Scientist: The target is the FAD/NAD(P)-binding domain-containing protein from Hepatospora eriocheir.

Target sequence: MIVLVGNSPATTICAIYLKTANKKVFVIRDDSELGYKTTVLPGYKGTQSEYNNECFRQAINIVGEENYLECKSTEIVVGEKNIIVNNRKIDFNLLVVDSHETYQINDKNIISVVNFMKDHEGLTDEVYNEAIILASMGCKIAYMIKEMKIE

Starting minibinder: SAAERRLARRLDRALRGAARAARRVQRLERRRGRASRRDRGRIEGLRSLIRGQQEIPNDPVLTPLQRRALRFLFDAQAEYIEARLDRVERAIR

In silico complex, binder last:
């Protein structure tokens, strides 16, 4: 089981690509701030929130509603190999989070989007804050996980 | 301008189509061991689509920031999808 926790295009795109690669996926949309822009989307008339909601709508359609939930970040408790949300325990082999600092995690079985982005020197702070870059990171993380051959 | 409107439509289709592209690859992967010459045509069609999307960032109406970000996205998508298509293509005999 791969659990993804976040509120960004990195979460949704990664989930889509992992699920369509026949991985067992569970998605938790938290209430993290939308800290990204959509300024590189010429001709897009929607807000950040509308773009993010559309990404999650597509991800839920692919992952299945039984493998999805929404909650506040304060309702999430992350253990070594499980996550607890509103008295529901979800076991994981791998956890993908937008930022490991939100949940105070420092474990080998955790991939942080923020840390992953730091490994791509040449990105500027200006570029880091774009929805499209977060989506790109979701793609790259899914590829890395597929190469790790984790179920 | 007409050029800007054309780019916007092309980009909207590319961005909204990511899930559909992933499902098309998944369907091809599920046919392994029963792949046919028609499936090679489907694989090549999807490669052409993905590579065509990689050309979107070359449009001269884009700002440097827009170009960098879109190139990063479409190159990442192409890398992921083409690696999966390569695996499917190797299974065709």
């Amino acid at each position: 089981m791969i659990v993804l926790v976040g509120n960004s295009p990195a979460t949704t795109i990664c989930a889509i690509y992992l699920k369509t690669a026949n991985k067992k996926v569970f998605v938790i949309r938290d209430d993290s701030e939308l800290g990204y822009k959509t300024t590189v989307l010429p001709g897009y008339k929607g807000t950040q929130s509308e773009y993010n909601n559309e990404c999650f709508r597509q991800a839920i359609n692919i992952v299945g509603e039984e493998n999805y939930l929404e909650c506040k970040s304060t309702e999430i408790v992350v253990g070594e190999k499980n996550i607890i949300v509103n008295n529901r325990k979800i076991d994981f082999n791998l956890l993908v989070v937008d930022s490991h600092e939100t949940y105070q995690i420092n474990d080998k079985n955790i991939i942080s989007v923020v840390n992953f982005m730091k490994d791509h020197e040449g990105l500027t702070d200006e570029v880091y804050n774009e929805a499209i870059i977060l989506a790109s990171m979701g793609c790259k993380i899914a590829y890395m996980i597929k190469e790790m051959k984790i179920e | 301008s007409a050029a800007e409107r054309r780019l916007a439509r092309r980009l909207d289709r590319a961005l909204r189509g990511a899930a559909r592209a992933a499902r098309r690859v998944q369907r091809l992967e599920r046919r392994r061991g029963r792949a046919s010459r028609r499936d090679r045509g489907r694989i090549e069609g999807l490669r052409s689509l993905i590579r065509g999307q990689q050309e979107i960032p070359n449009d001269p109406v884009l700002t440097p920031l827009q170009r960098r970000a879109l190139r990063f996205l479409f190159d990442a998508q192409a890398e992921y999808i083409e690696a999966r298509l390569d695996r499917v293509e190797r299974a065709i005999r």

All structures and binding effects here are computational predictions, not measurements.

What do Q26H and E79Y do to engagement? Binder Q26 contacts target T20 and hydrogen-bonds to N22, while E79 salt-bridges target K140 and rests against Y143.

Colleague: Engagement is predicted to be much weaker, and no reliable binding pose emerges. Tyrosine cannot keep the salt bridge, and histidine may miss the hydrogen bond, so either could be responsible.

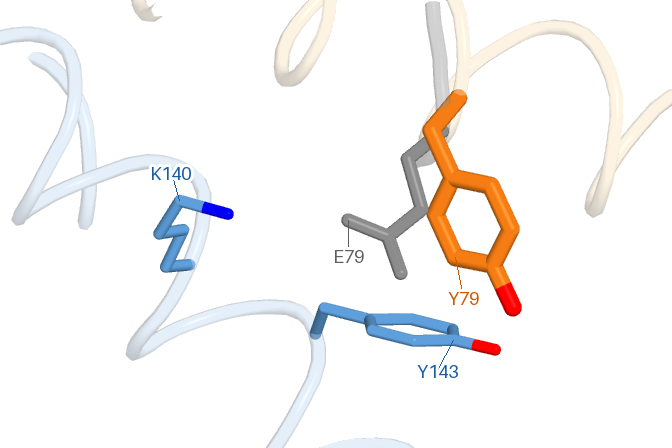
E79Y overlaid on the earlier pose near target K140 and Y143, with the old side chain gray, the new one orange and target residues blue. In every panel, a dashed line is a polar contact in that particular model; some don't hold up in repeat predictions, and the text doesn't count them.

Scientist: Do A76L and Y80D weaken the interaction? Binder A76 sits against target S136 and K140. Y80 lies among target Y17, A142, Y143 and K146, hydrogen-bonding to Y17's backbone.

Colleague: Yes, the predicted interaction weakens sharply, leaving no convincing pose. Aspartate puts a charge where a large ring fits, and leucine may crowd alanine's space.

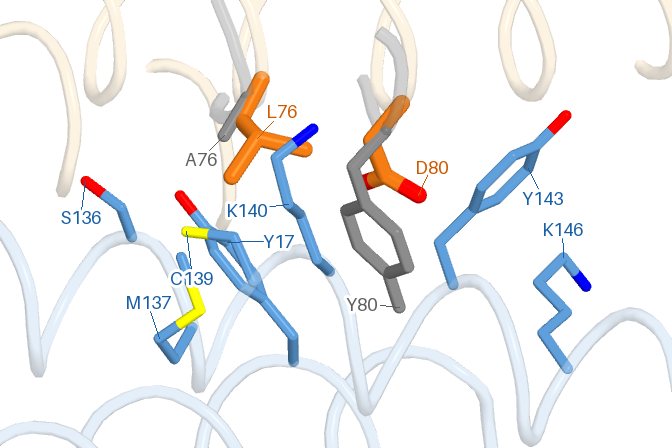
A76L and Y80D overlaid on the earlier pose near target Y17, S136, K140 and Y143.

Scientist: Do E29N and Y80F compromise recognition? Binder E29 only grazes target T20, and Y80 has its ring contacts and hydrogen bond.

Colleague: Yes, predicted recognition suffers badly, and the binder's placement becomes uncertain. Phenylalanine keeps the ring and asparagine replaces a marginal contact, so the contacts don't explain so large a loss.

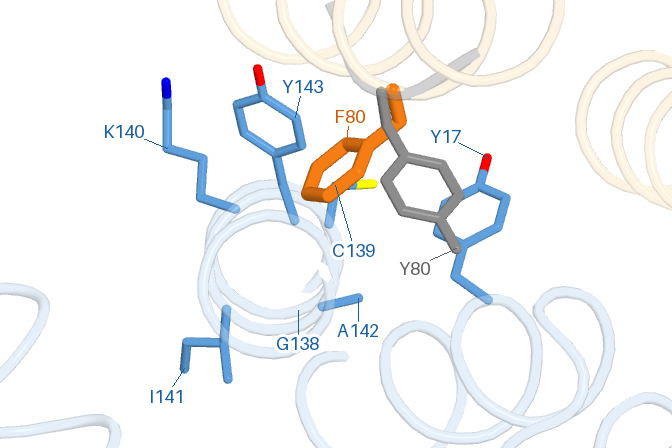
Y80F overlaid on the earlier pose near target Y17, A142 and Y143.

Scientist: How do L15M and A22M affect engagement? Binder L15 meets target I132, and A22 meets target Y17 and T20.

Colleague: Engagement is probably weaker. Binder M22 adds target I16, but M15 only brushes target Y51, Q58 and I132. Flexible methionines may fit less snugly here.

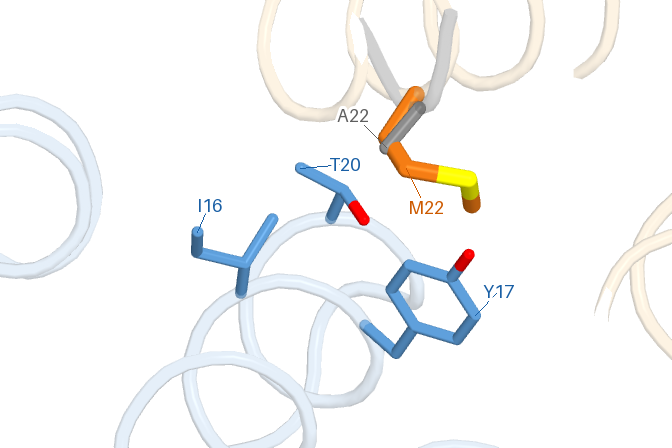
A22M beside target I16, Y17 and T20.

Scientist: Do A19L and R87Q weaken the interaction? Binder A19 skims target I16, Q58 and I62, and R87 sits near target K146.

Colleague: No, the predicted interaction tightens greatly, making this variant the current lead. Binder L19 settles against target I62, and Q87 hydrogen-bonds to target K146, although binder R16 loses its salt bridge with target E54. Added hydrophobic contact and relief of repulsion between positive charges could both contribute.

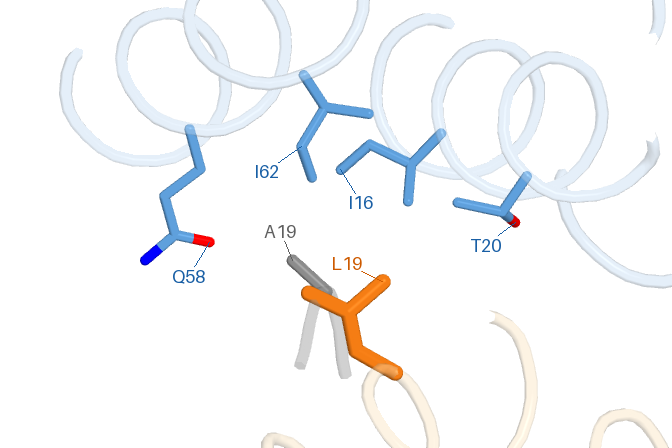
A19L among target I16, T20, Q58 and I62.

Scientist: Do F72M and Q87D compromise recognition? Binder F72 now touches target G122, L123 and I133, and Q87 has that bond to target K146.

Colleague: No, recognition is predicted to improve, and both changes carry forward into the current lead. Binder M72 retains only target I133, while D87 forms a salt bridge with target K146. Pairing opposite charges is a plausible reason, though methionine's share is unknown.

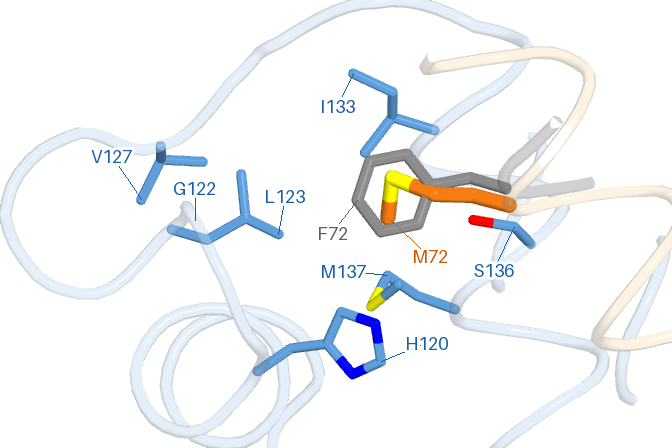
F72M near target G122, L123 and I133.

Scientist: What follows from Q77L and Y80I? Binder Q77 hydrogen-bonds to target Y17 and touches C139, while Y80 lies between target Y17 and Y143.

Colleague: Probably much weaker engagement, without a dependable pose. Neither new side chain can hydrogen-bond to target Y17, and isoleucine probably fills the ring's space poorly.

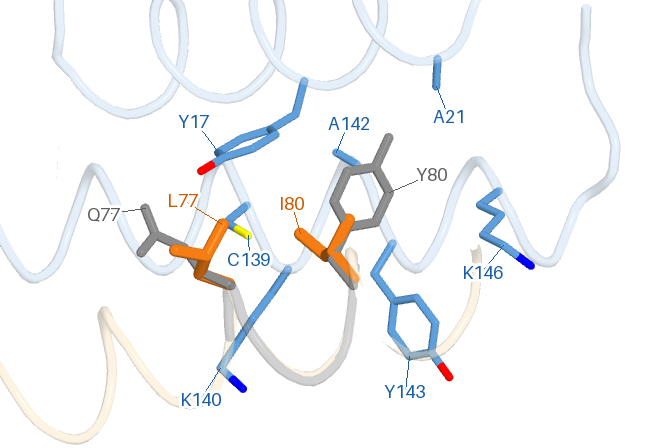
Q77L and Y80I overlaid on the earlier pose near target Y17, C139 and Y143.

Scientist: Do M72R and Y80H weaken the interaction? Binder M72 rests on target I133, and Y80 reaches target Y17, A142, Y143 and K146.

Colleague: Yes, severely, according to the prediction. Binder R72 trades target I133 for L123 and a salt bridge with E121. Binder H80 loses the backbone hydrogen bond and the contact with target K146. Both changes may make hydrophobic contacts too polar.

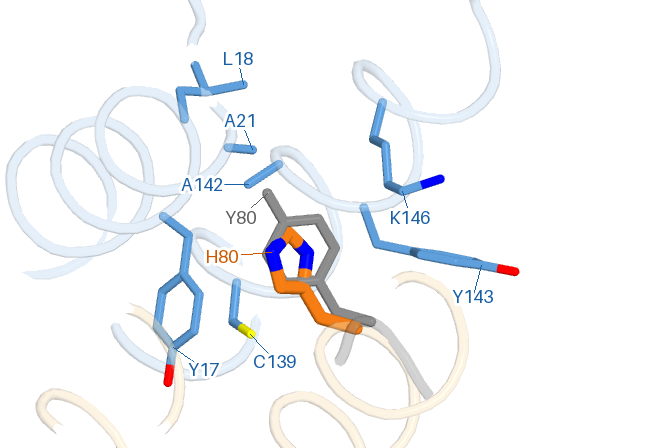
Y80H among target Y17, A142, Y143 and K146.

Scientist: Do L19I and Y80F compromise recognition? Binder L19 leans on target I62, and Y80 bonds to target Y17's backbone.

Colleague: No, predicted recognition is about the same, so the current lead stays. Binder I19 shifts to target I16. F80 loses the hydrogen bond but keeps the ring's neighbours and adds target C139. A large ring seems to matter more than its hydroxyl here. The earlier Y80F loss may reflect E29N or the different starting design.

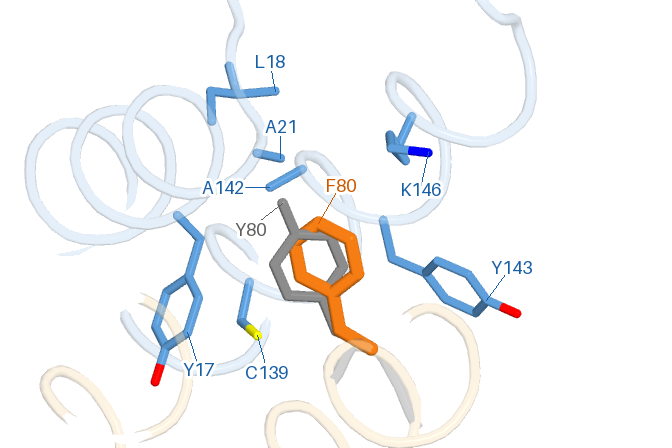
Y80F among target Y17, C139, A142 and Y143.

Scientist: What should I expect from A76L with Y80I? Binder A76 now touches target C139 and K140, and Y80 occupies its site beside target Y17.

Colleague: Probably far weaker engagement, with no trustworthy pose. Losing the ring could be enough, so crowding by leucine remains only a possibility.

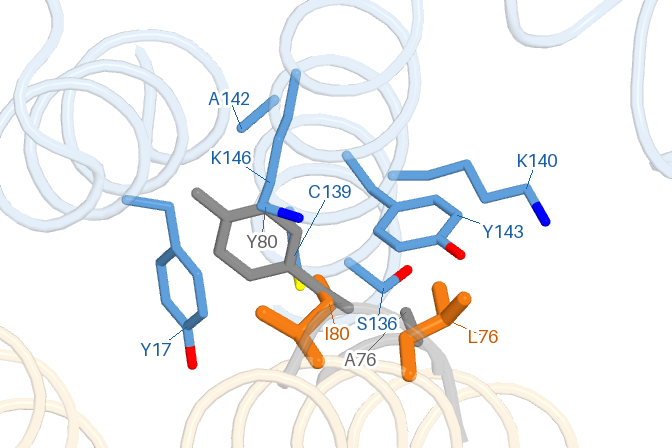
A76L and Y80I near target Y17, C139, K140 and Y143.

Scientist: Do Q26T and M72R weaken the interaction? Binder Q26 touches target T20 and hydrogen-bonds to N22, and M72 contacts target I133.

Colleague: Yes, the modelled interaction is much weaker. Binder T26 bonds to target T20's backbone instead of N22. R72 again pairs with target E121 and touches L123, this time keeping I133, while binder A76 and Q77 lose target C139. Arginine may disturb neighbouring packing, though threonine could also be costly.

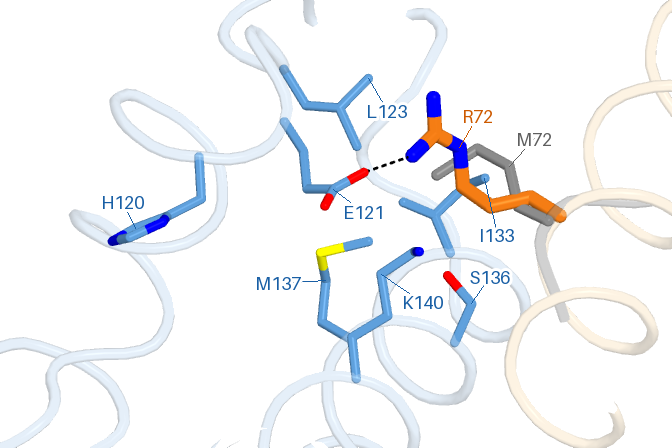
M72R near target E121, L123 and I133.

Scientist: Do Y80M and A83Y compromise recognition? Binder Y80 and A83 both touch target Y143 and K146, with Y80 also reaching Y17 and A142.

Colleague: Yes, predicted recognition falls steeply. Binder M80 keeps those neighbours without the hydrogen bond, and Y83 adds target E147, but binder D87 loses its salt bridge. Methionine may replace a flat ring poorly, or the new tyrosine may disrupt that charge pair.

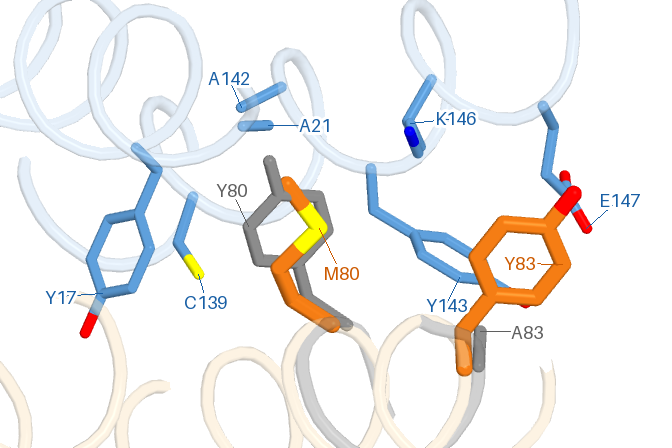
Y80M and A83Y near target Y17, Y143, K146 and E147.

Scientist: How do E29D and R84K affect engagement? Binder E29 grazes target T20, A21 and N22. R84 hydrogen-bonds to target T20's backbone and touches A21 and K146.

Colleague: Engagement is probably much weaker. Binder D29 makes no lasting contact, and K84 retains only target K146. Lysine keeps the charge, but may lack the reach and bonding geometry that arginine offers this backbone.

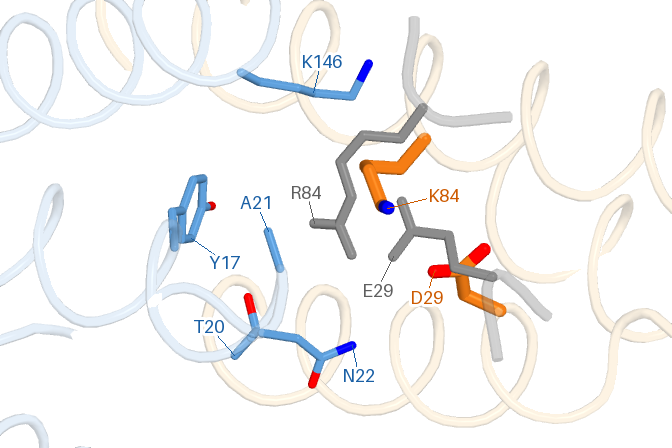
E29D and R84K near target T20, A21, N22 and K146.

Scientist: Do R47E and Y80V weaken the interaction? Binder R47, on the second helix, has no persistent target contact, whereas Y80 spans target Y17 to K146.

Colleague: Yes, the predicted weakening is large, and no clear pose remains. Small, branched valine is the likelier cause, though the charge reversal could act indirectly.

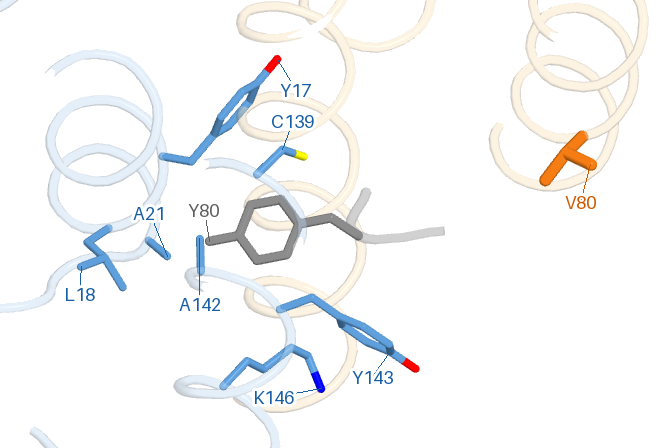
Y80V overlaid on the earlier pose near target Y17, A142 and Y143.

Scientist: Do A69F and L73A compromise recognition? Binder A69 sits on target I132 and I133, and L73 covers target I132, A135 and S136.

Colleague: Yes, computed recognition is far poorer. Binder F69 additionally reaches target V40, V127 and E130, while A73 keeps only target I132. Moving the bulk one turn along the helix may crowd one spot and leave a gap at the other.

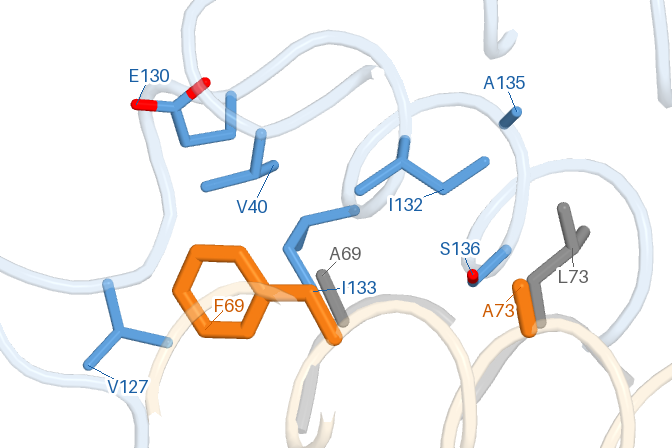
A69F and L73A near target V40, I132, I133, A135 and S136.

Scientist: What do M72Q and R84I do to engagement? Binder M72 meets target I133, and R84 bonds to target T20's backbone beside A21 and K146.

Colleague: They probably weaken it. Binder Q72 still touches target I133, but with a more polar side chain. I84 contacts target T20, A21 and K146 without the hydrogen bond. Either difference could account for the decline.

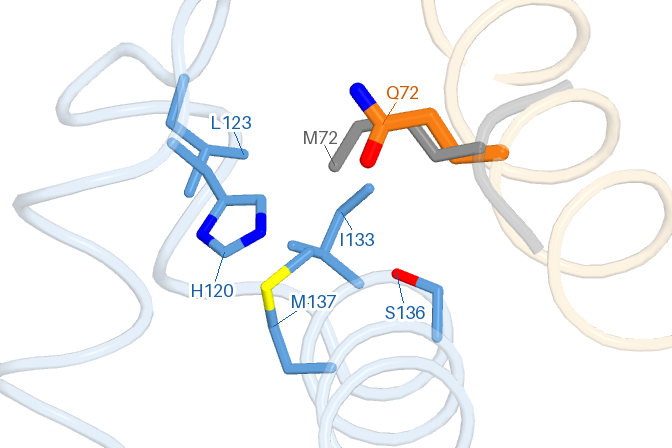
M72Q near target L123, I133 and S136.

Scientist: Do Y80L and D87T weaken the interaction? Binder Y80 lies between target Y17 and Y143, and D87 pairs with target K146.

Colleague: Yes, predicted binding drops heavily, with no well-defined pose. Removing both the ring and the negative charge probably undermines two neighbouring anchors.

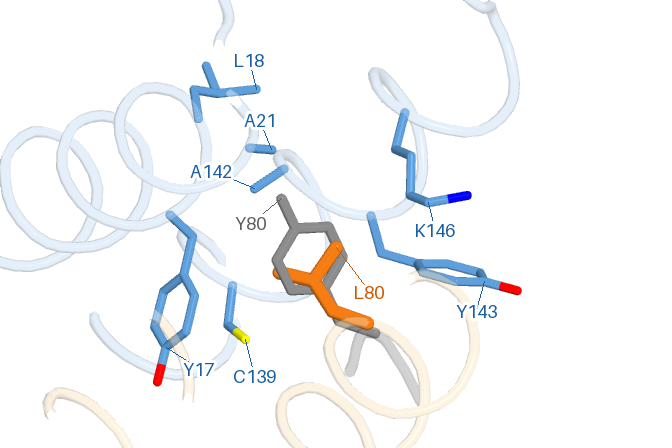
Y80L overlaid on the earlier pose near target Y17, Y143 and K146.

Scientist: Do E4R and L62I compromise recognition? Binder E4 has no regular target contact, and L62, in a loop, brushes target P42.

Colleague: Yes, predicted recognition declines. Binder R4 grazes target G43, and binder I62 presses against target P42, while binder L65 and Q66 lose target V40. A small shift along this target loop may cost more than it gains.

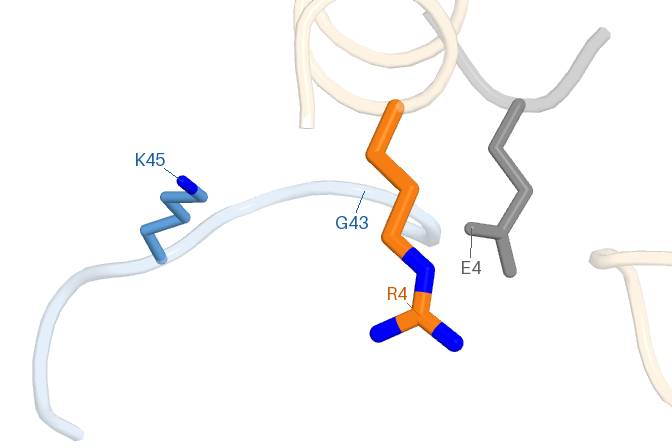
E4R near target G43 and K45.

Scientist: Which design comes out best, and what does this target want?

Colleague: The current lead, carrying A19L, F72M and R87D, is predicted to bind far better than the start.

Final sequence: SAAERRLARRLDRALRGALRAARRVQRLERRRGRASRRDRGRIEGLRSLIRGQQEIPNDPVLTPLQRRALRMLFDAQAEYIEARLDDVERAIR

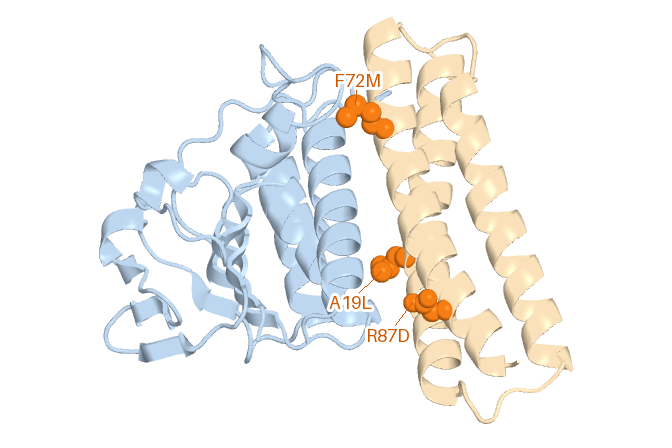
The final complex, with the target pale blue, the binder pale orange and side chains that differ from the start as orange spheres.

The binder's third helix carries most of the interface. The predictions favor a large aromatic at binder position 80, tyrosine or, in one variant, phenylalanine, between target Y17 and Y143. They favor aspartate at 87 facing target K146, and arginine at 84 reaching target T20's backbone. Binder Q26 and Q77 supply hydrogen bonds to target N22 and Y17.

Hydrophobic contact comes from binder L19 against target I62, where isoleucine also appears tolerable, and from binder M72 and L73 along target I132 to S136. The predictions also favor keeping binder positions 22, 69, 76 and 83 small.

They argue against losing the large ring at binder position 80, polar side chains at 72 and positive charge at 87. Because the changes come in pairs, each single-position preference remains an inference.